# Shaping a minibinder against GTP cyclohydrolase I

A phenylalanine sits on a helix just past the end of a strand in GTP cyclohydrolase I from Lactobacillales, placing an aromatic ring beside a stretch of extended backbone. This protein is the target of a 94-residue minibinder. All structures and binding effects described here are predictions, and none has been measured.

Target sequence: MNMFDAQHSRFATFGVISKIPGELIDRVWFIIDNDLRGLVPLDNLLKFKLINNGGSVSIHFSQQGLDTAMAFDQDIEYQDGYPDMLLAYDDGDIQTILLPEEANEH

Starting binder: SADNASLEQIKNALRNGALKAPFDGDDQLYDEIQRQVFKGIEALGKTWEEIAELTAEELLAEIRAEYSGVDQFEEADLLEVLDDFLSELRAFLQ

Modelled complex:
């Protein structure tokens, strides 16, 4: 089974939308759709670190239980207010990008 | 930095705790308005229950008093985003 079918509805949390531009959210979905799905076996939870690479964003993908990590350099300016990491979670019906701290707040 | 949460914690957080909005990336203006509106909402310091009691027009008026980042957009576009947000918020609190 490979998660993150692009035909399912996609969401971002209030916390994500308030902290990063929509262009960067789009880039995470683009990476999932064009660089990950079909290449690696995607599970329910994907991790994307946002790294300052010389003033530009680099998006570093990982997944628990998968030895392969990947980096995707972007031409988007890095800003200090960006979160360190984004999570993408697919419950089998809808897909959400969220902050790790949002998972810990209840 | 940010902690890695277990899959079960994330599932429970999304079911019970984290407010979310549709995002598919097809409308860059809507997304930027949403971003600025959400920054404005956060600046209010109100609970979700307090915000859910407001109309979109009342919420916009409060945001403008606390946060100037929304001033660059047309009122009709702001109200559309706020109506969508309030609809999701009220469903979330139910």
């Amino acid at each position: 089974m490979n998660m993150f079918d692009a035909q399912h509805s996609r969401f971002a949390t209030f916390g994500v939308i308030s902290k990063i531009p929509g262009e960067l959210i789009d880039r995470v979905w683009f990476i999932i759709d064009n660089d990950l799905r079909g290449l690696v076996p995607l599970d329910n939870l994907l991790k994307f670190k946002l790294i300052n690479n010389g003033g530009s964003v680099s998006i570093h993908f990982s997944q628990q239980g998968l030895d392969t990590a990947m980096a995707f350099d972007q031409d988007i300016e890095y800003q200090d207010g960006y979160p360190d990491m984004l999570l993408a979670y697919d419950d089998g019906d809808i897909q959400t990008i969220l902050l790790p701290e949002e998972a810990n707040e209840h | 930095s940010a902690d890695n949460a277990s899959l079960e914690q994330i599932k429970n957080a999304l079911r019970n705790g984290a407010l979310k909005a549709p995002f598919d990336g097809d409308d860059q203006l809507y997304d930027e308005i949403q971003r600025q509106v959400f920054k404005g909402i956060e600046a209010l310091g109100k609970t979700w229950e307090e915000i859910a009691e407001l109309t979109a027009e009342e919420l916009l008026a409060e945001i403008r008093a606390e946060y100037s980042g929304v001033d660059q957009f047309e009122e009709a576009d702001l109200l559309e985003v706020l109506d969508d947000f309030l609809s999701e918020l009220r469903a979330f609190l139910q």

Every mutation is in the binder. Each step modifies the template, meaning the best design so far, and is compared with it. The starting binder cannot be placed reliably on the target, so its contacts are unknown.

## 1. p.Leu14Lys and p.Phe23Leu

What happens if Leu14 in the binder's first helix becomes lysine, and Phe23 in a loop becomes leucine? The variant scores below the template. Its placement is uncertain, but charging one hydrophobic position and shrinking another may remove useful nonpolar surface.

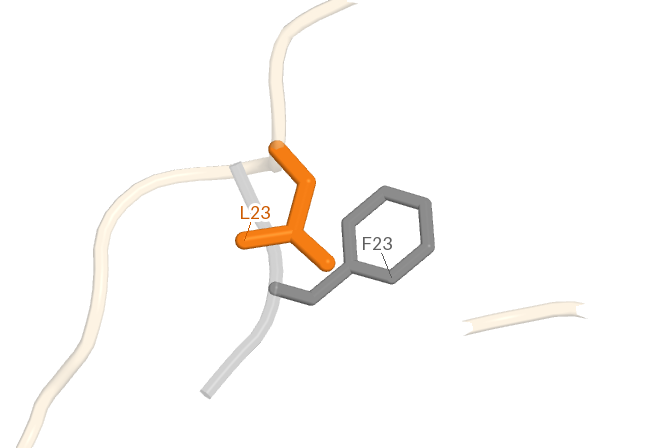
The p.Phe23Leu mutation, with the old side chain gray and the new one orange; target residues, blue in close-ups, are too distant to draw here. Throughout, dashed lines are the polar contacts of just the one model drawn; the text follows the consensus of the predictions, so the two can differ.

## 2. p.Asn4Asp and p.Pro22Met

How does an acid at loop position 4 fare alongside methionine in place of the strand's proline? The pair is predicted to be harmful. Proline restricts the backbone, so its loss could loosen the strand, though the added charge could also be responsible.

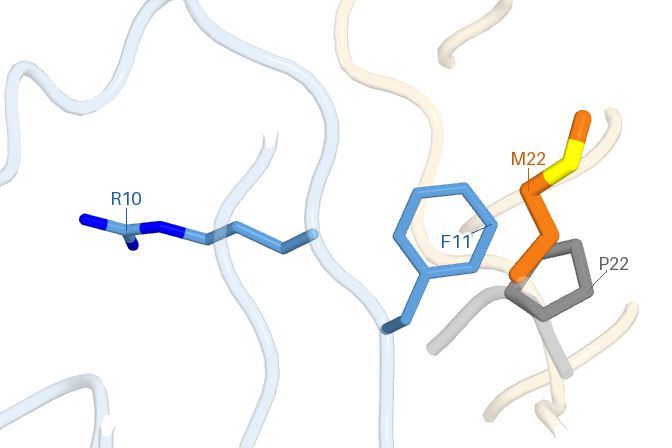
The p.Pro22Met mutation beside target Arg10 and Phe11.

## 3. p.Ser1His and p.Lys20Phe

Does the binder benefit from two new rings, one at its N terminus and one in its strand? This design scores below the template, and there is no dependable model of the complex to say why.

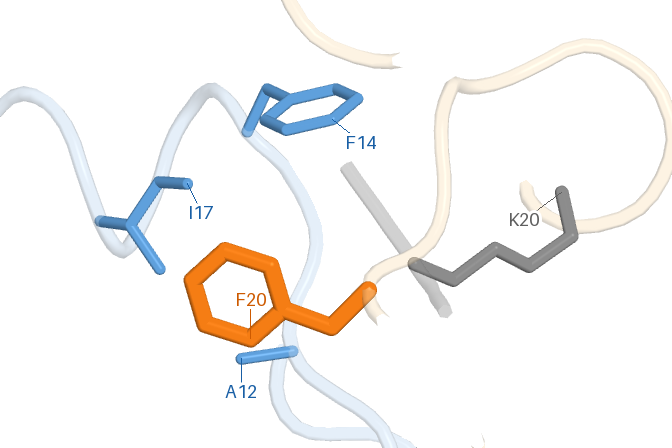
The p.Lys20Phe mutation with target Ala12, Phe14 and Ile17.

## 4. p.Lys20Asp

What does reversing the charge of binder Lys20 do by itself? It is predicted to be harmful. Both replacements tried here remove a long, flexible, positive side chain, which suggests that one of those properties matters.

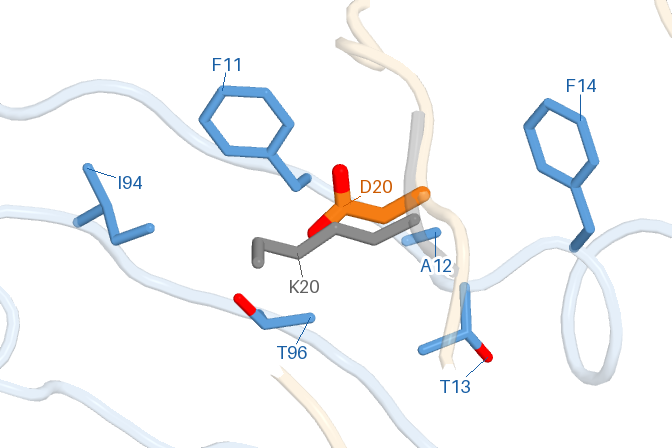
The p.Lys20Asp mutation near target Phe11 to Phe14, Ile94 and Thr96.

## 5. p.Asn4Tyr and p.Leu14Asn

What if the opening loop gains a tyrosine while helical Leu14 becomes a polar amide? The result scores below the template. As with lysine, polarity at binder position 14 may be unwelcome, but neither substitution is tested alone.

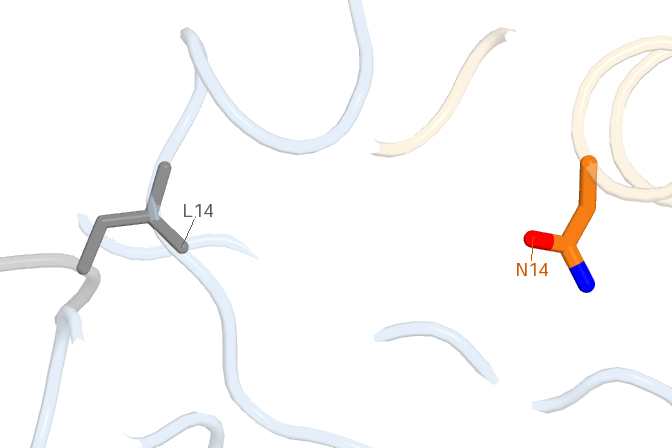
The p.Leu14Asn mutation, with the old binder overlaid on the new pose and no target residue in range.

## 6. p.Asn4Glu and p.Ala13Lys

Can the binder use a negative charge in its opening loop and a positive one in its first helix? Together they are predicted to be harmful. With the binding position still unresolved, the cause remains open.

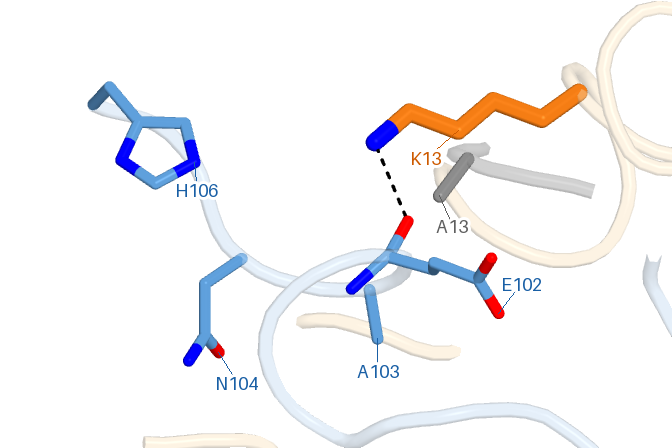
The p.Ala13Lys mutation near target Glu102, Ala103, Asn104 and His106.

## 7. p.Ala2Arg and p.Ala18Ser

How does the design respond when two loop alanines become a long base and a small alcohol? It scores below the template. Both new side chains can form hydrogen bonds, but no partners can be assigned to them.

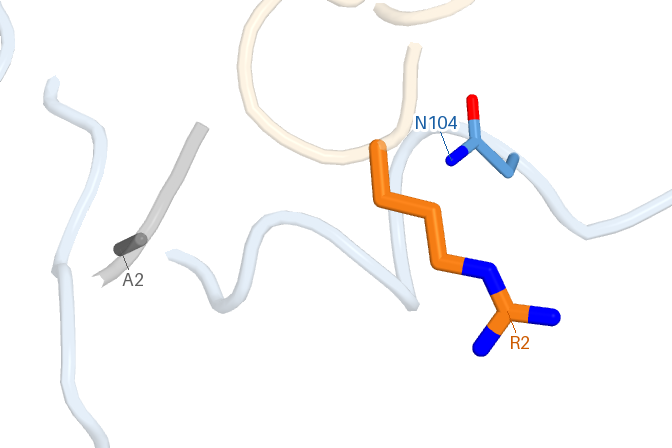
The p.Ala2Arg mutation beside target Asn104, with the old binder overlaid on the new pose.

## 8. p.Leu19Gln and p.Glu42Leu

What comes of making a loop leucine polar and a second-helix glutamate hydrophobic? The exchange is predicted to be harmful. Lost nonpolar packing or a lost charge interaction could account for it, though neither can be seen without a settled pose.

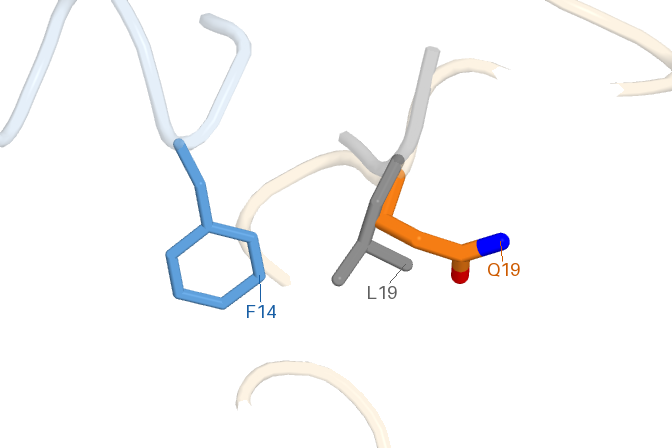
The p.Leu19Gln mutation beside target Phe14.

## 9. p.Ala2Val and p.Ala13Glu

How do valine at loop position 2 and glutamate at helix position 13 compare with the original alanines? They score below them. Both charges have now fared poorly at position 13, perhaps because space is limited, although each comes with another mutation.

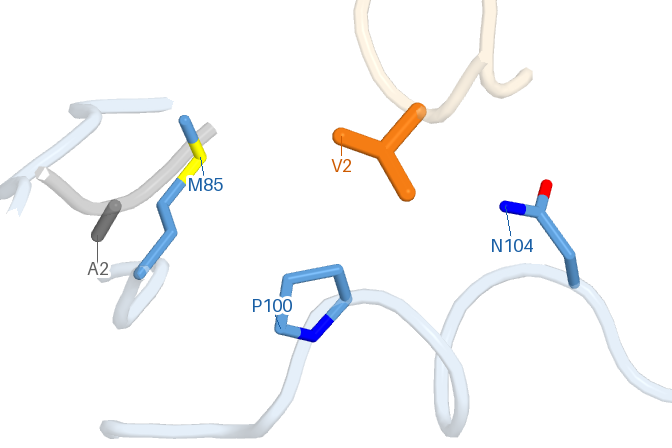
The p.Ala2Val mutation near target Met85, Pro100 and Asn104, with the old binder overlaid on the new pose.

## 10. p.Leu7Val

Does it matter if Leu7 in the binder's first helix shortens but stays hydrophobic? The mutation is predicted to be harmful. Valine reaches less far and branches next to the backbone, which tends to suit helices poorly; either property could contribute.

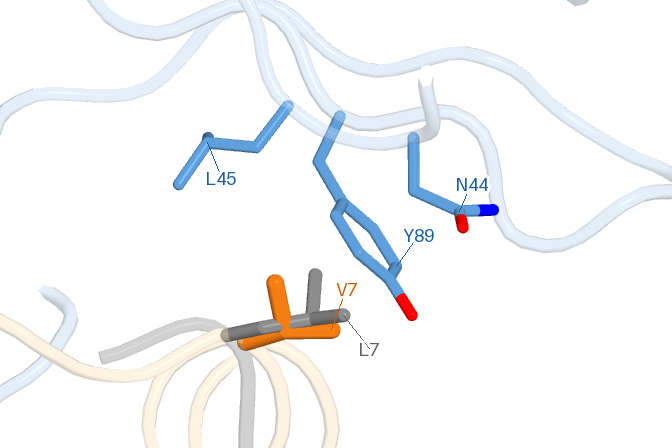
The p.Leu7Val mutation with target Asn44, Leu45 and Tyr89.

## 11. p.Gln9Tyr and p.Phe23Met

What if the first helix gains a ring while loop position 23 trades its ring for a flexible chain? The variant scores below the template. Like the earlier leucine variant, it hints that position 23 prefers an aromatic residue, without isolating the effect.

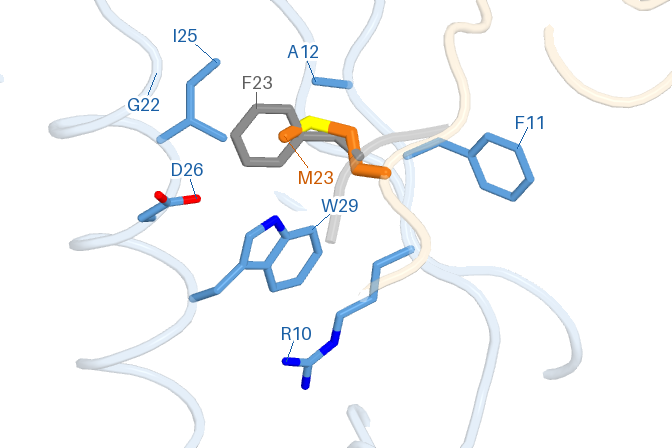
The p.Phe23Met mutation among target residues including Phe11, Ile25, Asp26 and Trp29.

## 12. p.Ala21Phe

What happens when the methyl group of Ala21, in the binder's strand, gains a phenyl ring? The design scores far above the template and takes its place.

The complex can now be modelled with confidence. Binder Phe21 lies against target Phe14 and Ile17, and its backbone hydrogen bonds to that of target Ala12. Alanine could make the same backbone bond, so the gain probably comes from the ring covering hydrophobic surface and holding the strand in register.

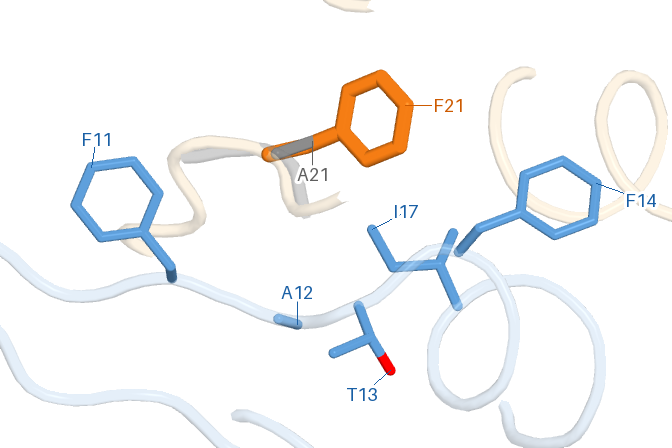
The p.Ala21Phe mutation with target Phe11 to Phe14 and Ile17.

## 13. p.Phe23Trp and p.Asp31Gln

In the new template, binder Phe23 shares a backbone hydrogen bond with target Arg10 and touches target Phe11, Ala12, Ile17, Gly22 and Ile25. Binder Asp31, in the second helix, lies near the similarly charged target Asp26. What follows from enlarging the ring and neutralizing the binder's acid? The pair is predicted to be helpful, and both mutations enter the template.

Trp23 keeps the backbone bond and most of the packing, and adds a hydrogen bond to target Asp26. Gln31 only grazes target Gly22 and Asp26. Tryptophan offers an NH donor that phenylalanine lacks, while glutamine removes a likely repulsion, so either or both may explain the gain.

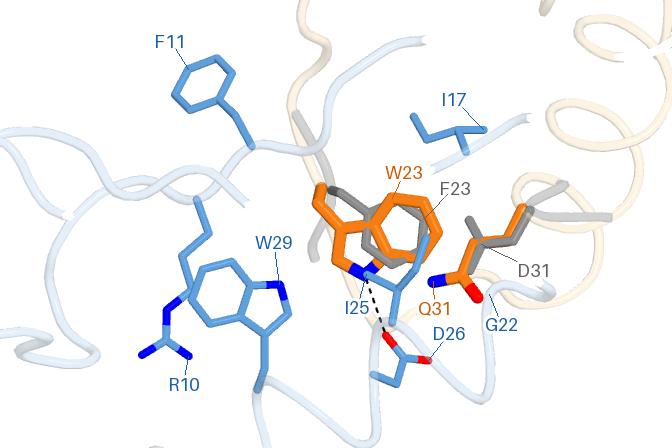
The p.Phe23Trp and p.Asp31Gln mutations with target residues including Phe11, Ile17, Gly22, Ile25 and Asp26.

## 14. p.Asp3Met

Binder Asp3, in the opening loop, has no lasting contact with the target. What does methionine do there? It is predicted to be harmless but no real improvement, so the template stays. Met3 does reach target Met85, but a contact so near the chain's end may be too mobile to contribute much.

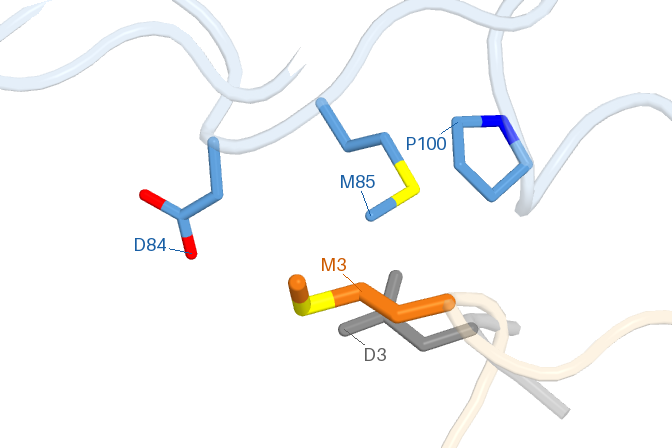
The p.Asp3Met mutation near target Asp84, Met85 and Pro100.

## 15. p.Leu7Phe and p.Arg35Glu

Binder Leu7 rests on target Tyr89, and binder Arg35, in the second helix, rests on target Pro21. How do a ring at the first position and a reversed charge at the second fare? They score about level with the template and are not kept.

Phe7 finds no consistent partner, while Glu35 still touches target Pro21. Unless the two effects cancel, position 35 seems not to need a positive charge. Tolerance of phenylalanine at position 7 also suggests that valine's earlier cost may involve its branching.

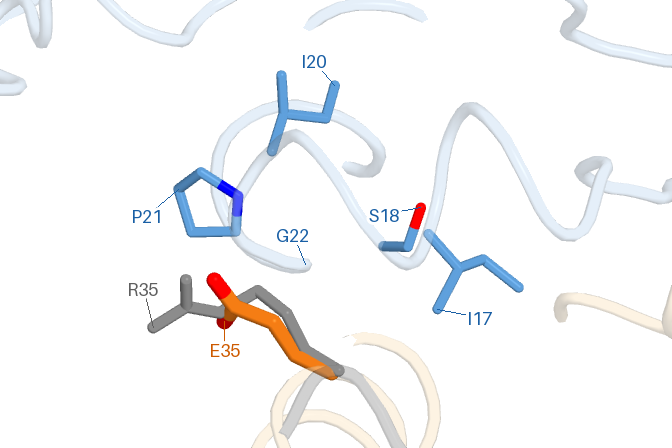
The p.Arg35Glu mutation near target Ile17, Ser18 and Ile20 to Gly22.

## 16. p.Arg35Leu and p.Phe85Ile

Binder Arg35 touches target Pro21, and Phe85 in the binder's fifth helix meets target Phe14. What if both become branched aliphatic residues? The design scores far below the template.

Leu35 lies against target Ser18, and Ile85 has no stable target contact. Binder Gln31 gains a hydrogen bond to target Asp26, but binder Ile41 leaves target Phe14, and binder Glu42 loses its salt bridge to target Lys19. Removing the ring may undo the cluster around target Phe14, or Leu35 may shift the second helix; this step cannot separate the two.

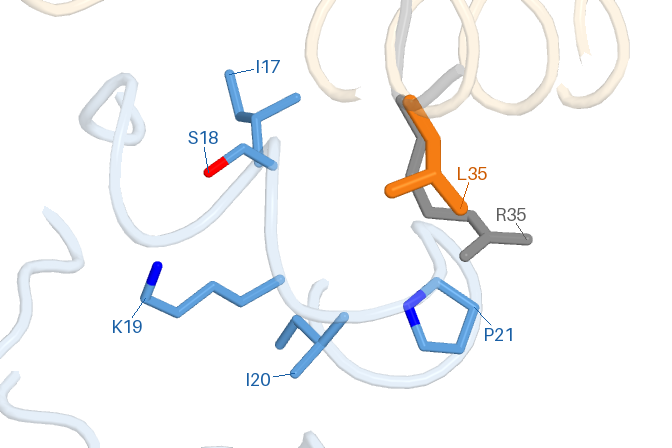
The p.Arg35Leu mutation beside target Ile17 to Pro21.

## 17. p.Leu14Ala and p.Asp26Gly

Binder Leu14 sits against target Tyr89, Thr96 and Leu98, while the binder's own Asp26, in a loop, has no regular partner on the target. What does trimming both do? The variant scores above the template and replaces it.

Ala14 keeps the same neighbors and adds a hydrogen bond from its backbone to target Thr96. The backbone of Gly26 bonds to target Asp26, and binder Arg15 now forms a salt bridge with target Asp91. Alanine may let the helix settle closer while staying nonpolar, unlike lysine or asparagine. Glycine may help the loop turn while removing negative charge near a target acid. Their separate shares are unknown.

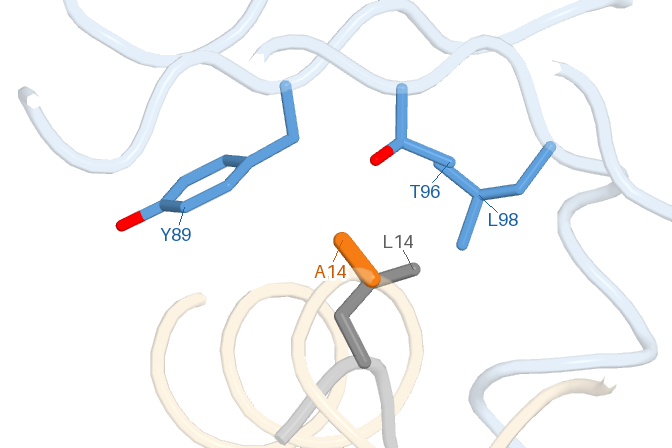
The p.Leu14Ala mutation with target Tyr89, Thr96 and Leu98.

## 18. p.Arg35Val and p.Phe38Val

Binder Arg35 now touches target Ser18, and Phe38, a helical turn along, covers target Phe14, Ile17 and Ser18. How does valine serve at both positions? The pair is predicted to be very harmful, and the template stands.

Val38 retains those neighbors, while Val35 merely brushes target Ile17. Binder Gly26, Gln31 and Glu42 lose their respective contacts with target Asp26, Gly22 and Lys19. Such scattered losses suggest that two short, beta-branched residues weaken or displace the second helix.

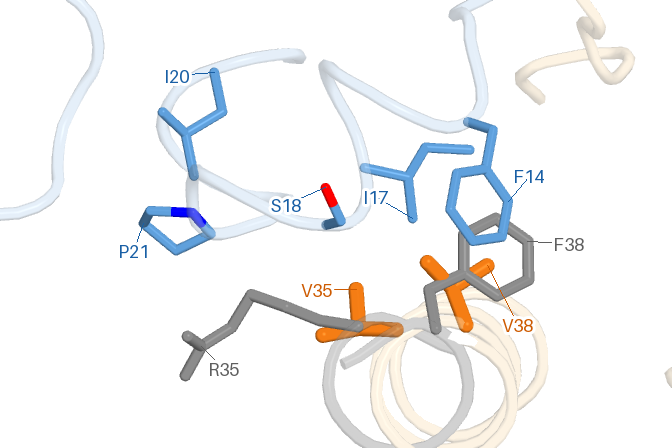
The p.Phe38Val and p.Arg35Val mutations with target Phe14, Ile17, Ser18, Ile20 and Pro21.

## What this target wants from a binder

The best design is the template from step 17, which carries p.Leu14Ala, p.Ala21Phe, p.Phe23Trp, p.Asp26Gly and p.Asp31Gln. It scores far above the start, with a confidently predicted interface.

Final binder: SADNASLEQIKNAARNGALKFPWDGGDQLYQEIQRQVFKGIEALGKTWEEIAELTAEELLAEIRAEYSGVDQFEEADLLEVLDDFLSELRAFLQ

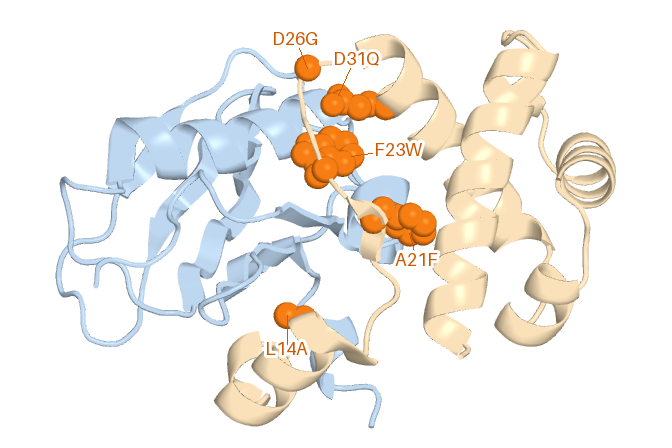
The whole final complex, with the target pale blue, the binder pale orange and side chains that differ from the start as orange spheres.

The predictions favor a hydrophobic enclosure around target Phe14. Binder Phe21 has the clearest support, being the only mutation to give a large gain alone, and binder Leu19, Phe38, Ile41, Trp48 and Phe85 join it. The backbones of binder residues 19, 21 and 23 pair with target Phe14, Ala12 and Arg10.

Near target Asp26, the models favor uncharged hydrogen bond donors, supplied by binder Trp23, Gln31 and the backbone of Gly26. In the binder's first helix, they favor a small nonpolar residue at position 14, with Leu7 and Ile10 covering target Leu45 and Tyr89. Salt bridges link binder Arg15 to target Asp91 and binder Glu42 to target Lys19.

The predictions disfavor aspartate at binder position 20 and valine at position 7. With less certainty, because the mutations come in pairs, they also argue against polar residues at 14, charges at 13, leucine or valine at 35, and loss of the aromatic rings at 23, 38 and 85.